A tryptophan on an exposed β-strand marks the binding site on this target, a bacterial N-acetyltransferase domain-containing protein. Beside the strand lies a helix whose surface runs from small hydrophobic residues to polar and charged ones. The binder is a nanobody of 114 residues.

Target sequence: MTFWTAWDGDALLGCGALKSLGADHGEIKSMRTARAHLRKGVPQAVLTVLLNEAERRGYARINLETGSSPAFLPAHALYARNGFARCGPFGDYLPNAFSVFMSKALPVRPAW

Starting nanobody: QVQLVESGGGLVQAGGSLRLSCAASGSSLGVKSSGWYRQAPGKQRELVAAIFPNGILIYADSVKGRFTLSRDNAKNTVYLQMNSLKPEDTAVYYCNVTATGEYWGQGTQVTVSS

All structures and binding effects described here are computed, not measured. Residues are numbered sequentially along each chain, without an antibody numbering scheme. Substitutions are always in the binder, and a variant is carried forward only if it improves on the running best.

In the starting model, binder residues 57, 59 and 61 form backbone hydrogen bonds with the target's strand at Trp7, Thr5 and Phe3. The binder's Leu47, Phe52, Ile56 and Ile58 pack against the strand and helix, while its Tyr37 and Glu102 meet the target's Arg56.

## Trial 1: Positions 52, 57 and 59

Against the starting design, Phe52→Leu, Leu57→Ile and Tyr59→Phe together are predicted to bind worse. All lie in the binder's second complementarity-determining region, CDR2. Positions 57 and 59 keep their strand contacts, but Leu52 retains the target's Ala45 while losing Val49. Reduced coverage of the helix is a plausible cause.

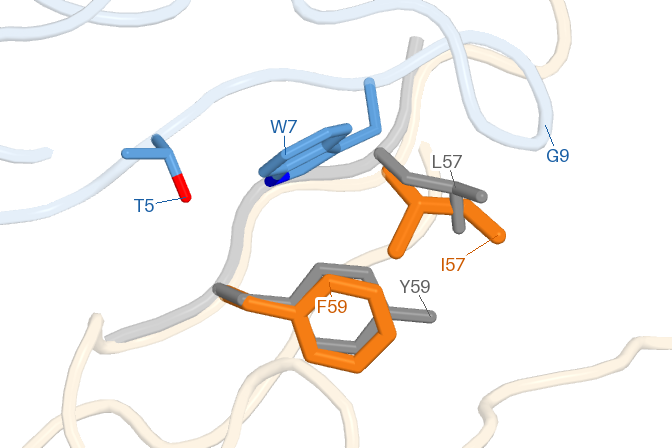
Tyr59→Phe and Leu57→Ile near the target's Thr5 and Trp7, with old side chains gray, new ones orange and target residues blue. Throughout, dashed lines are the polar contacts of just the one model drawn; only those that persist from model to model count as bonds in the text.

## Trial 2: Position 33

With Ser33→Trp, the binder is predicted to bind more tightly. The CDR1 serine makes no steady contact, whereas the large indole ring packs against the target's Asn52. The binder's framework Tyr37 also gains a hydrogen bond to that asparagine, suggesting that the ring helps seat its neighbors. This variant becomes the running best.

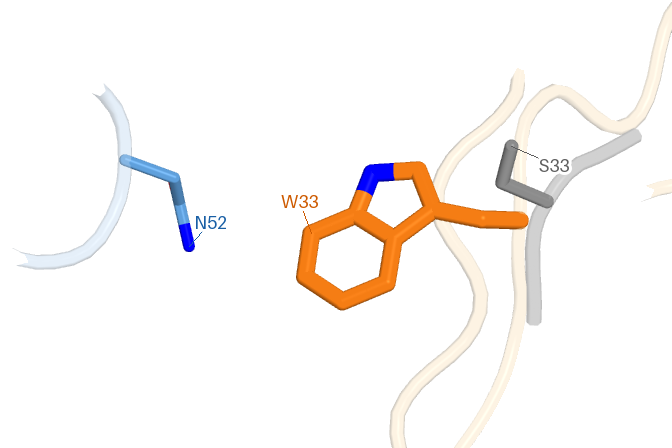
Ser33→Trp beside the target's Asn52.

## Trial 3: Positions 56, 59 and 102

In the variant with Ile56→Val, Tyr59→Arg and Glu102→Gln, the modeled interaction is weakened. Isoleucine packs on the target's Val42 and Ala45, which the shorter valine only grazes. In CDR3, neutral Gln102 trades salt bridges with the target's Arg56 and Arg109 for a hydrogen bond to its Asn52. Either change could matter; the binder's Arg59 preserves the strand contacts.

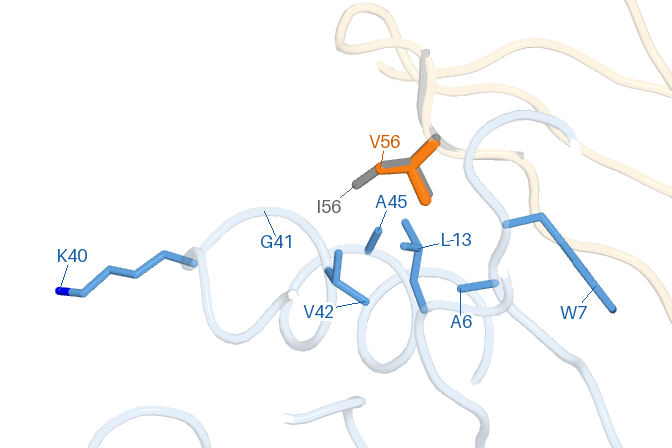
Ile56→Val among the target's Trp7, Leu13, Val42 and Ala45.

## Trial 4: Positions 31, 55 and 96

With the running best as the baseline, Val31→Ile, Gly55→Pro and Asn96→Asp raise predicted affinity. Of the new residues, only Asp96 in CDR3 makes a steady contact, a salt bridge to the target's Arg56, as the binder's Glu102 loses its own bridges. The binder's Ile58 also gains packing on the target's Ala45 and Val46. The new charge pair may help, as may a loop stiffened by proline. All three substitutions are carried forward.

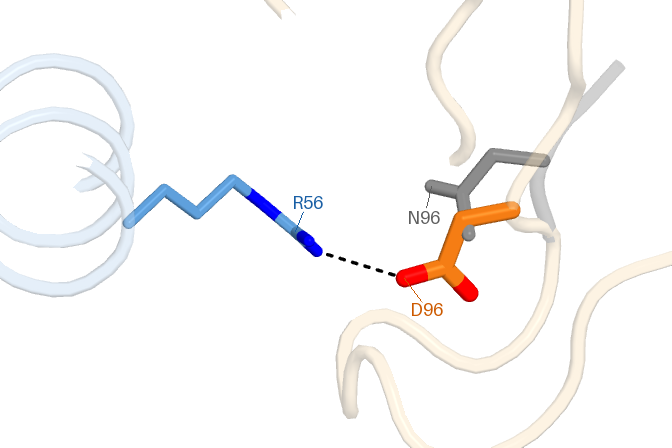
Asn96→Asp beside the target's Arg56.

## Trial 5: Positions 33, 101 and 102

Together, Trp33→Thr, Gly101→Glu and Glu102→Asp are predicted to weaken binding greatly. Tryptophan covers the target's Thr48 and Asn52, but threonine holds neither, and the hydrogen bond from the binder's Tyr37 disappears. Neither new CDR3 acid finds a steady partner, so the missing ring is the likeliest explanation.

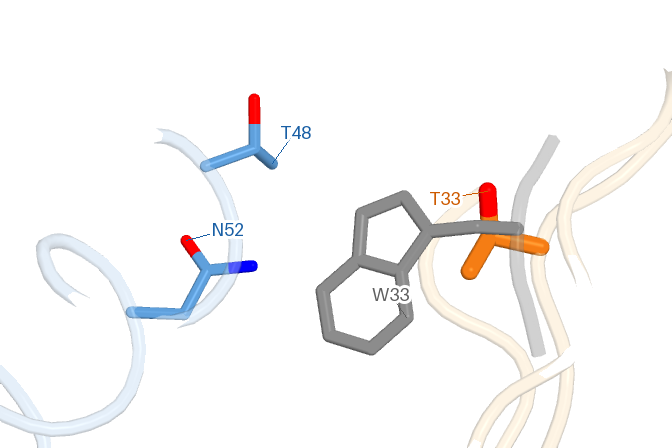
Trp33→Thr beside the target's Thr48 and Asn52.

## Trial 6: Positions 33, 54 and 59

When Trp33→Ser, Asn54→Glu and Tyr59→Met are modeled, the complex is strongly destabilized. Met59 keeps the backbone bond to the target's Thr5 and the packing on its Trp7, while Glu54 only brushes the target. The visible damage is mainly along the helix, where the binder loses the Trp33 packing, the Tyr37 hydrogen bond and the Asp96 salt bridge.

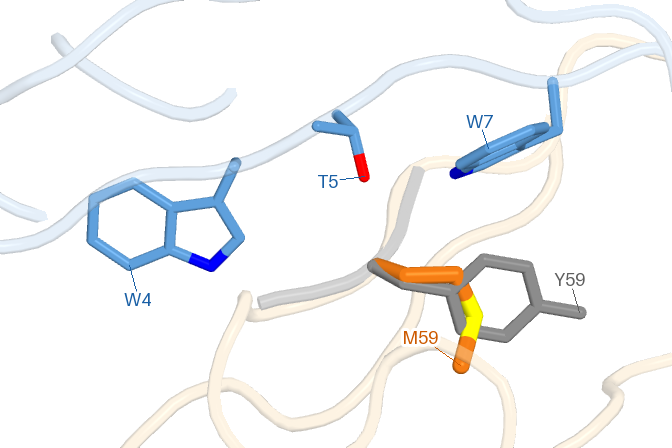
Tyr59→Met near the target's Trp4, Thr5 and Trp7.

## Trial 7: Positions 52, 58 and 59

The combination of Phe52→Met, Ile58→Lys and Tyr59→Gly is computed to be far worse than the running best. No reliable bound arrangement emerges, so the new contacts are unknown. Ile58 normally sits against the target's Trp4, Ala6, Ala45, Val46 and Val49, a hydrophobic patch where a charge would probably be costly. Glycine also removes the side chain that rests on the target's Trp7.

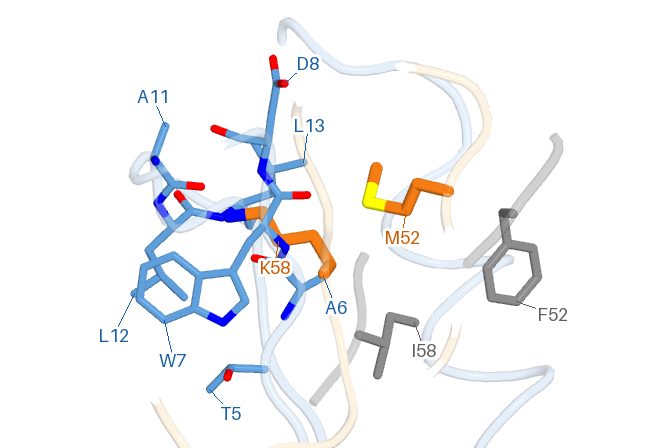
Ile58→Lys and Phe52→Met, with the variant laid onto the earlier design's pose, near the target's Ala6, Trp7 and Leu13.

## Trial 8: Positions 33, 52 and 101

With Trp33→Ser, Phe52→Tyr and Gly101→Tyr, the binder is expected to bind much less tightly. Tyr52 keeps the target's Ala45 and Val49 but loses Thr48, and Ser33 makes no steady contact. Tyr101 gains packing on the target's Arg56, apparently too little to compensate.

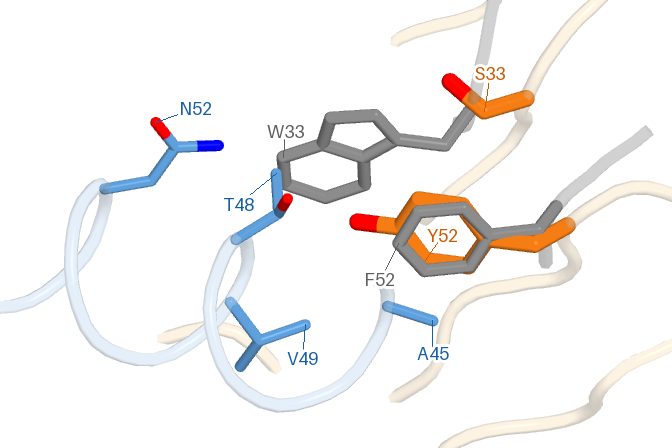
Phe52→Tyr and Trp33→Ser along the target's Ala45, Thr48, Val49 and Asn52.

## Trial 9: Positions 33, 57 and 96

In the variant with Trp33→Leu, Leu57→Asn and Asp96→Lys, the predicted interaction is greatly weakened. Leucine merely grazes the target's Asn52, suggesting that hydrophobicity cannot replace a broad ring. Lys96 gives up the salt bridge to the target's Arg56 and may repel it. Asn57 keeps the backbone bond to the strand.

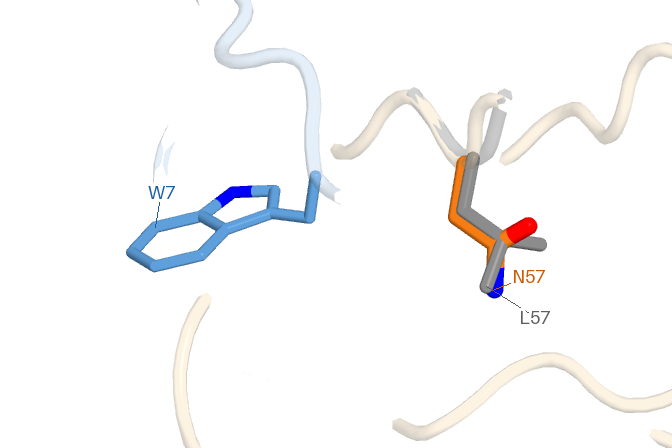
Leu57→Asn beside the target's Trp7.

## Trial 10: Positions 52, 57 and 59

Relative to the running best, Phe52→Tyr, Leu57→Trp and Tyr59→Arg sharply lower predicted affinity. The strand gains contacts, with Trp57 packing on the target's Trp7 and hydrogen bonding to its Gly9 backbone. However, Tyr52 loses the target's Val49, and the binder's unchanged Trp33 and Tyr37 both lose the target's Asn52. Gains on the strand seem unable to offset losses on the helix.

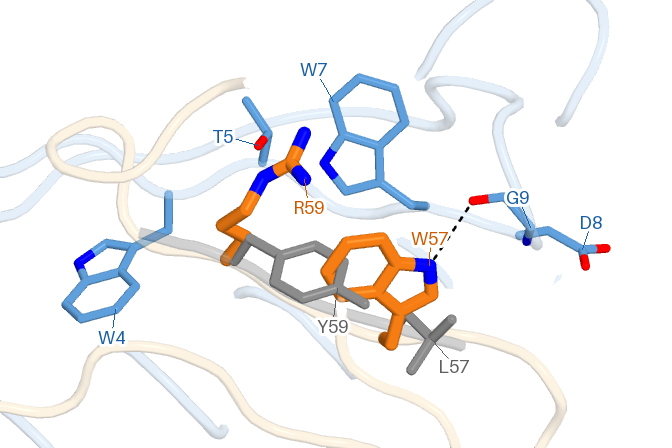
Tyr59→Arg and Leu57→Trp along the target's Thr5, Trp7 and Gly9.

## Trial 11: Position 52

On its own, Phe52→His is predicted to weaken binding greatly. The smaller, more polar ring keeps the target's Ala45 but loses Thr48 and Val49. The binder's Trp33 and Tyr37 also disengage from the target's Asn52, although the binder's Ala99 gains a backbone hydrogen bond there. Phenylalanine's nonpolar ring therefore appears to support the surrounding helix contacts.

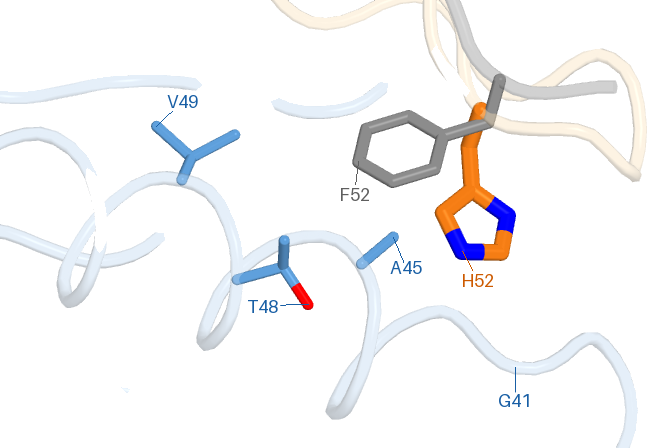
Phe52→His near the target's Ala45, Thr48 and Val49.

## Trial 12: Positions 50, 96 and 101

When Ala50→Val, Asp96→Gly and Gly101→Leu are modeled, the complex is much less stable. Val50, like alanine, only skims the target's Val49, and Leu101 makes no steady contact. Gly96 cannot form the salt bridge to the target's Arg56, and the binder's Leu47 loses backbone bonds to the target's Trp4 and Glu53. Both losses may contribute.

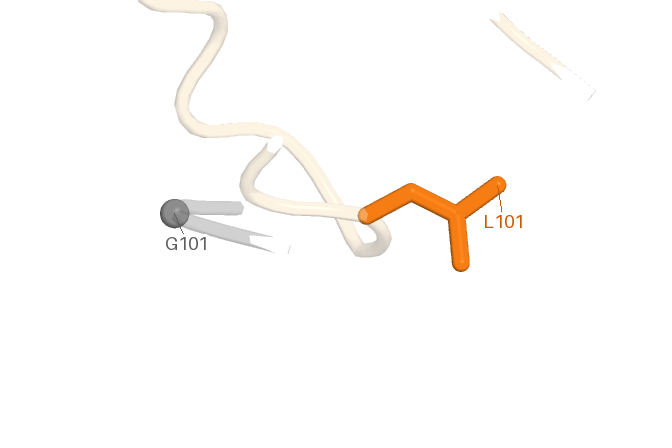
Gly101→Leu, with the old binder laid onto the new pose and no target residue close enough to be drawn.

## Trial 13: Positions 32, 54 and 57

Against the running best, Lys32→Asn, Asn54→Ser and Leu57→Arg are predicted to bind better. Neither Asn32 nor Ser54 contacts the target steadily, and Arg57 makes the same backbone bond to the target's Trp7 as leucine. No new contact appears, and the binder's Phe52 even loses the target's Thr48, so the contacts do not explain the gain. All three substitutions join the running best.

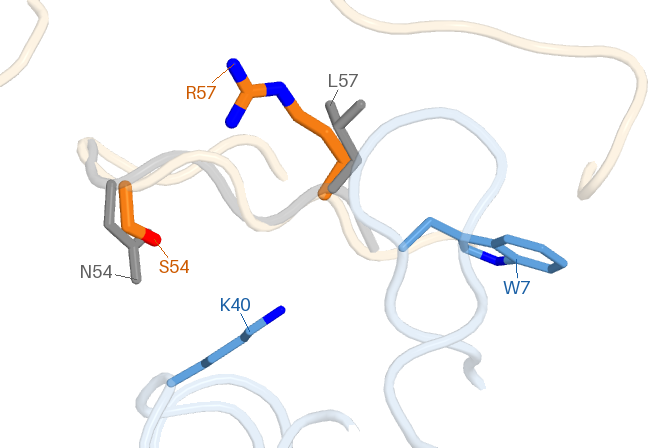
Leu57→Arg and Asn54→Ser near the target's Trp7 and Lys40.

## Trial 14: Positions 33, 100 and 101

With Trp33→Thr, Thr100→Asp and Gly101→Arg, the modeled binder holds the target far less tightly. Threonine again leaves the target's Thr48 and Asn52 uncovered, and the charged CDR3 replacements give up light contacts with the target's C-terminal tail. A restored salt bridge from the binder's Glu102 to the target's Arg56 does not rescue the variant.

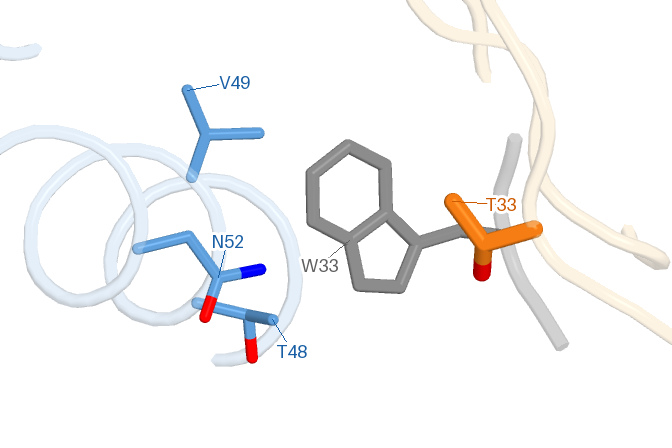
Trp33→Thr near the target's Thr48, Val49 and Asn52.

## Trial 15: Positions 28, 33 and 57

In the variant with Ser28→Leu, Trp33→Thr and Arg57→Leu, the computed interaction is much weaker. Position 28 has no steady contact before or after, and position 57 keeps its backbone bond. Suspicion falls on position 33, which loses its helix packing as the binder's Tyr37 loses its hydrogen bond.

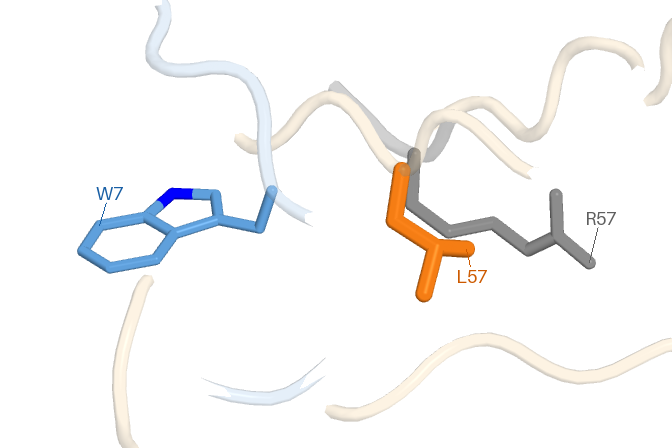
Arg57→Leu beside the target's Trp7.

## Trial 16: Position 33

With the running best as the baseline, Trp33→Ser greatly lowers predicted affinity. This reversal isolates the tryptophan's contribution. Packing on the target's Thr48 and Asn52 vanishes, along with the binder's Tyr37 hydrogen bond and its Leu47 packing on the target's Glu53. One side chain can thus sustain contacts well beyond its own.

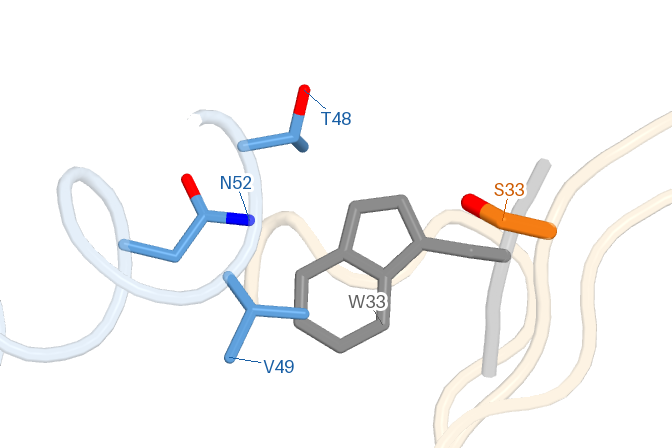
Trp33→Ser near the target's Thr48, Val49 and Asn52.

## Trial 17: Positions 50, 55 and 56

Together, Ala50→Thr, Pro55→His and Ile56→Leu are predicted to weaken binding substantially. Thr50 remains marginal, and His55 loses proline's light touch on the target's Trp7 and Asp8. Leu56 keeps the target's Val42 but exchanges Ala45 for Leu13. Side-chain shape may matter here, although these modest shifts hardly explain so large an effect.

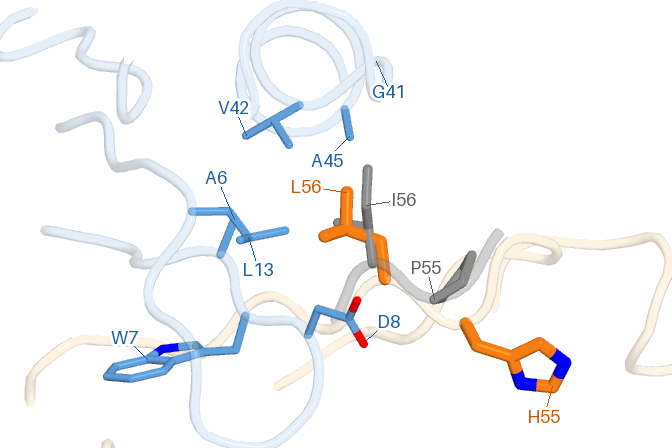
Ile56→Leu and Pro55→His near the target's Trp7, Leu13, Val42 and Ala45.

## Trial 18: Positions 33, 55 and 57

When Trp33→Thr, Pro55→Gly and Arg57→Leu are modeled, the complex is severely destabilized. Gly55 still brushes the target's Trp7, and Leu57 keeps its backbone bond there. As with every replacement of the binder's Trp33, the helix packing and the Tyr37 hydrogen bond are lost, probably accounting for much of the effect.

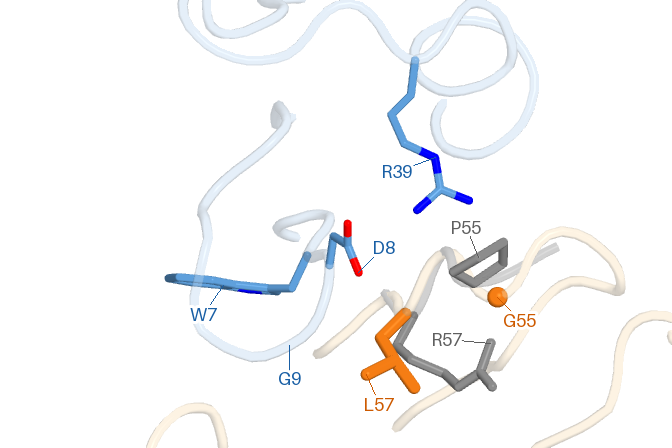
Arg57→Leu and Pro55→Gly near the target's Trp7 and Asp8.

## The final design and its interface

The best design overall comes from trial 13 and carries Val31→Ile, Lys32→Asn, Ser33→Trp, Asn54→Ser, Gly55→Pro, Leu57→Arg and Asn96→Asp. It is predicted to bind far better than the starting nanobody, with a confidently modeled interface.

Final nanobody: QVQLVESGGGLVQAGGSLRLSCAASGSSLGINWSGWYRQAPGKQRELVAAIFPSPIRIYADSVKGRFTLSRDNAKNTVYLQMNSLKPEDTAVYYCDVTATGEYWGQGTQVTVSS

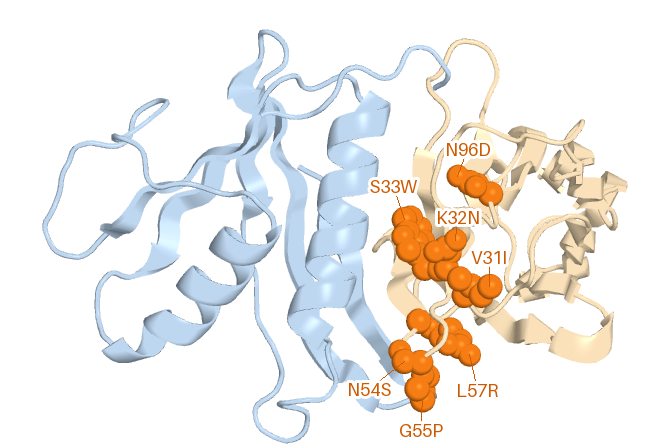
The whole final complex, with the target pale blue, the binder pale orange and side chains that differ from the start as orange spheres.

The predictions favor a binder that holds strand and helix together. The clearest preferences, each tested by single substitution, are for large rings on the helix. The binder's Trp33 covers the target's Thr48 and Asn52, with its Tyr37 hydrogen bonding alongside, and its Phe52 covers the target's Ala45 and Val49. Avoid small or aliphatic residues at binder position 33 and histidine at 52, where no other replacement appears in an improved variant either.

Between helix and strand, the models favor isoleucine at binder positions 56 and 58, and burying a charge there looks risky. Along the strand, binder positions 57, 59 and 61 bond through their backbones. The bonds at 57 and 59 survive varied side chains, but position 59 seems to need enough bulk to rest on the target's Trp7, and tyrosine remains the favored choice.

Near the target's Arg56, the predictions lean toward aspartate over lysine or glycine at binder position 96, although it is never tested alone and its salt bridge is not among the final model's steady contacts. Above all, they disfavor giving up the aromatic packing on the helix for extra contacts elsewhere.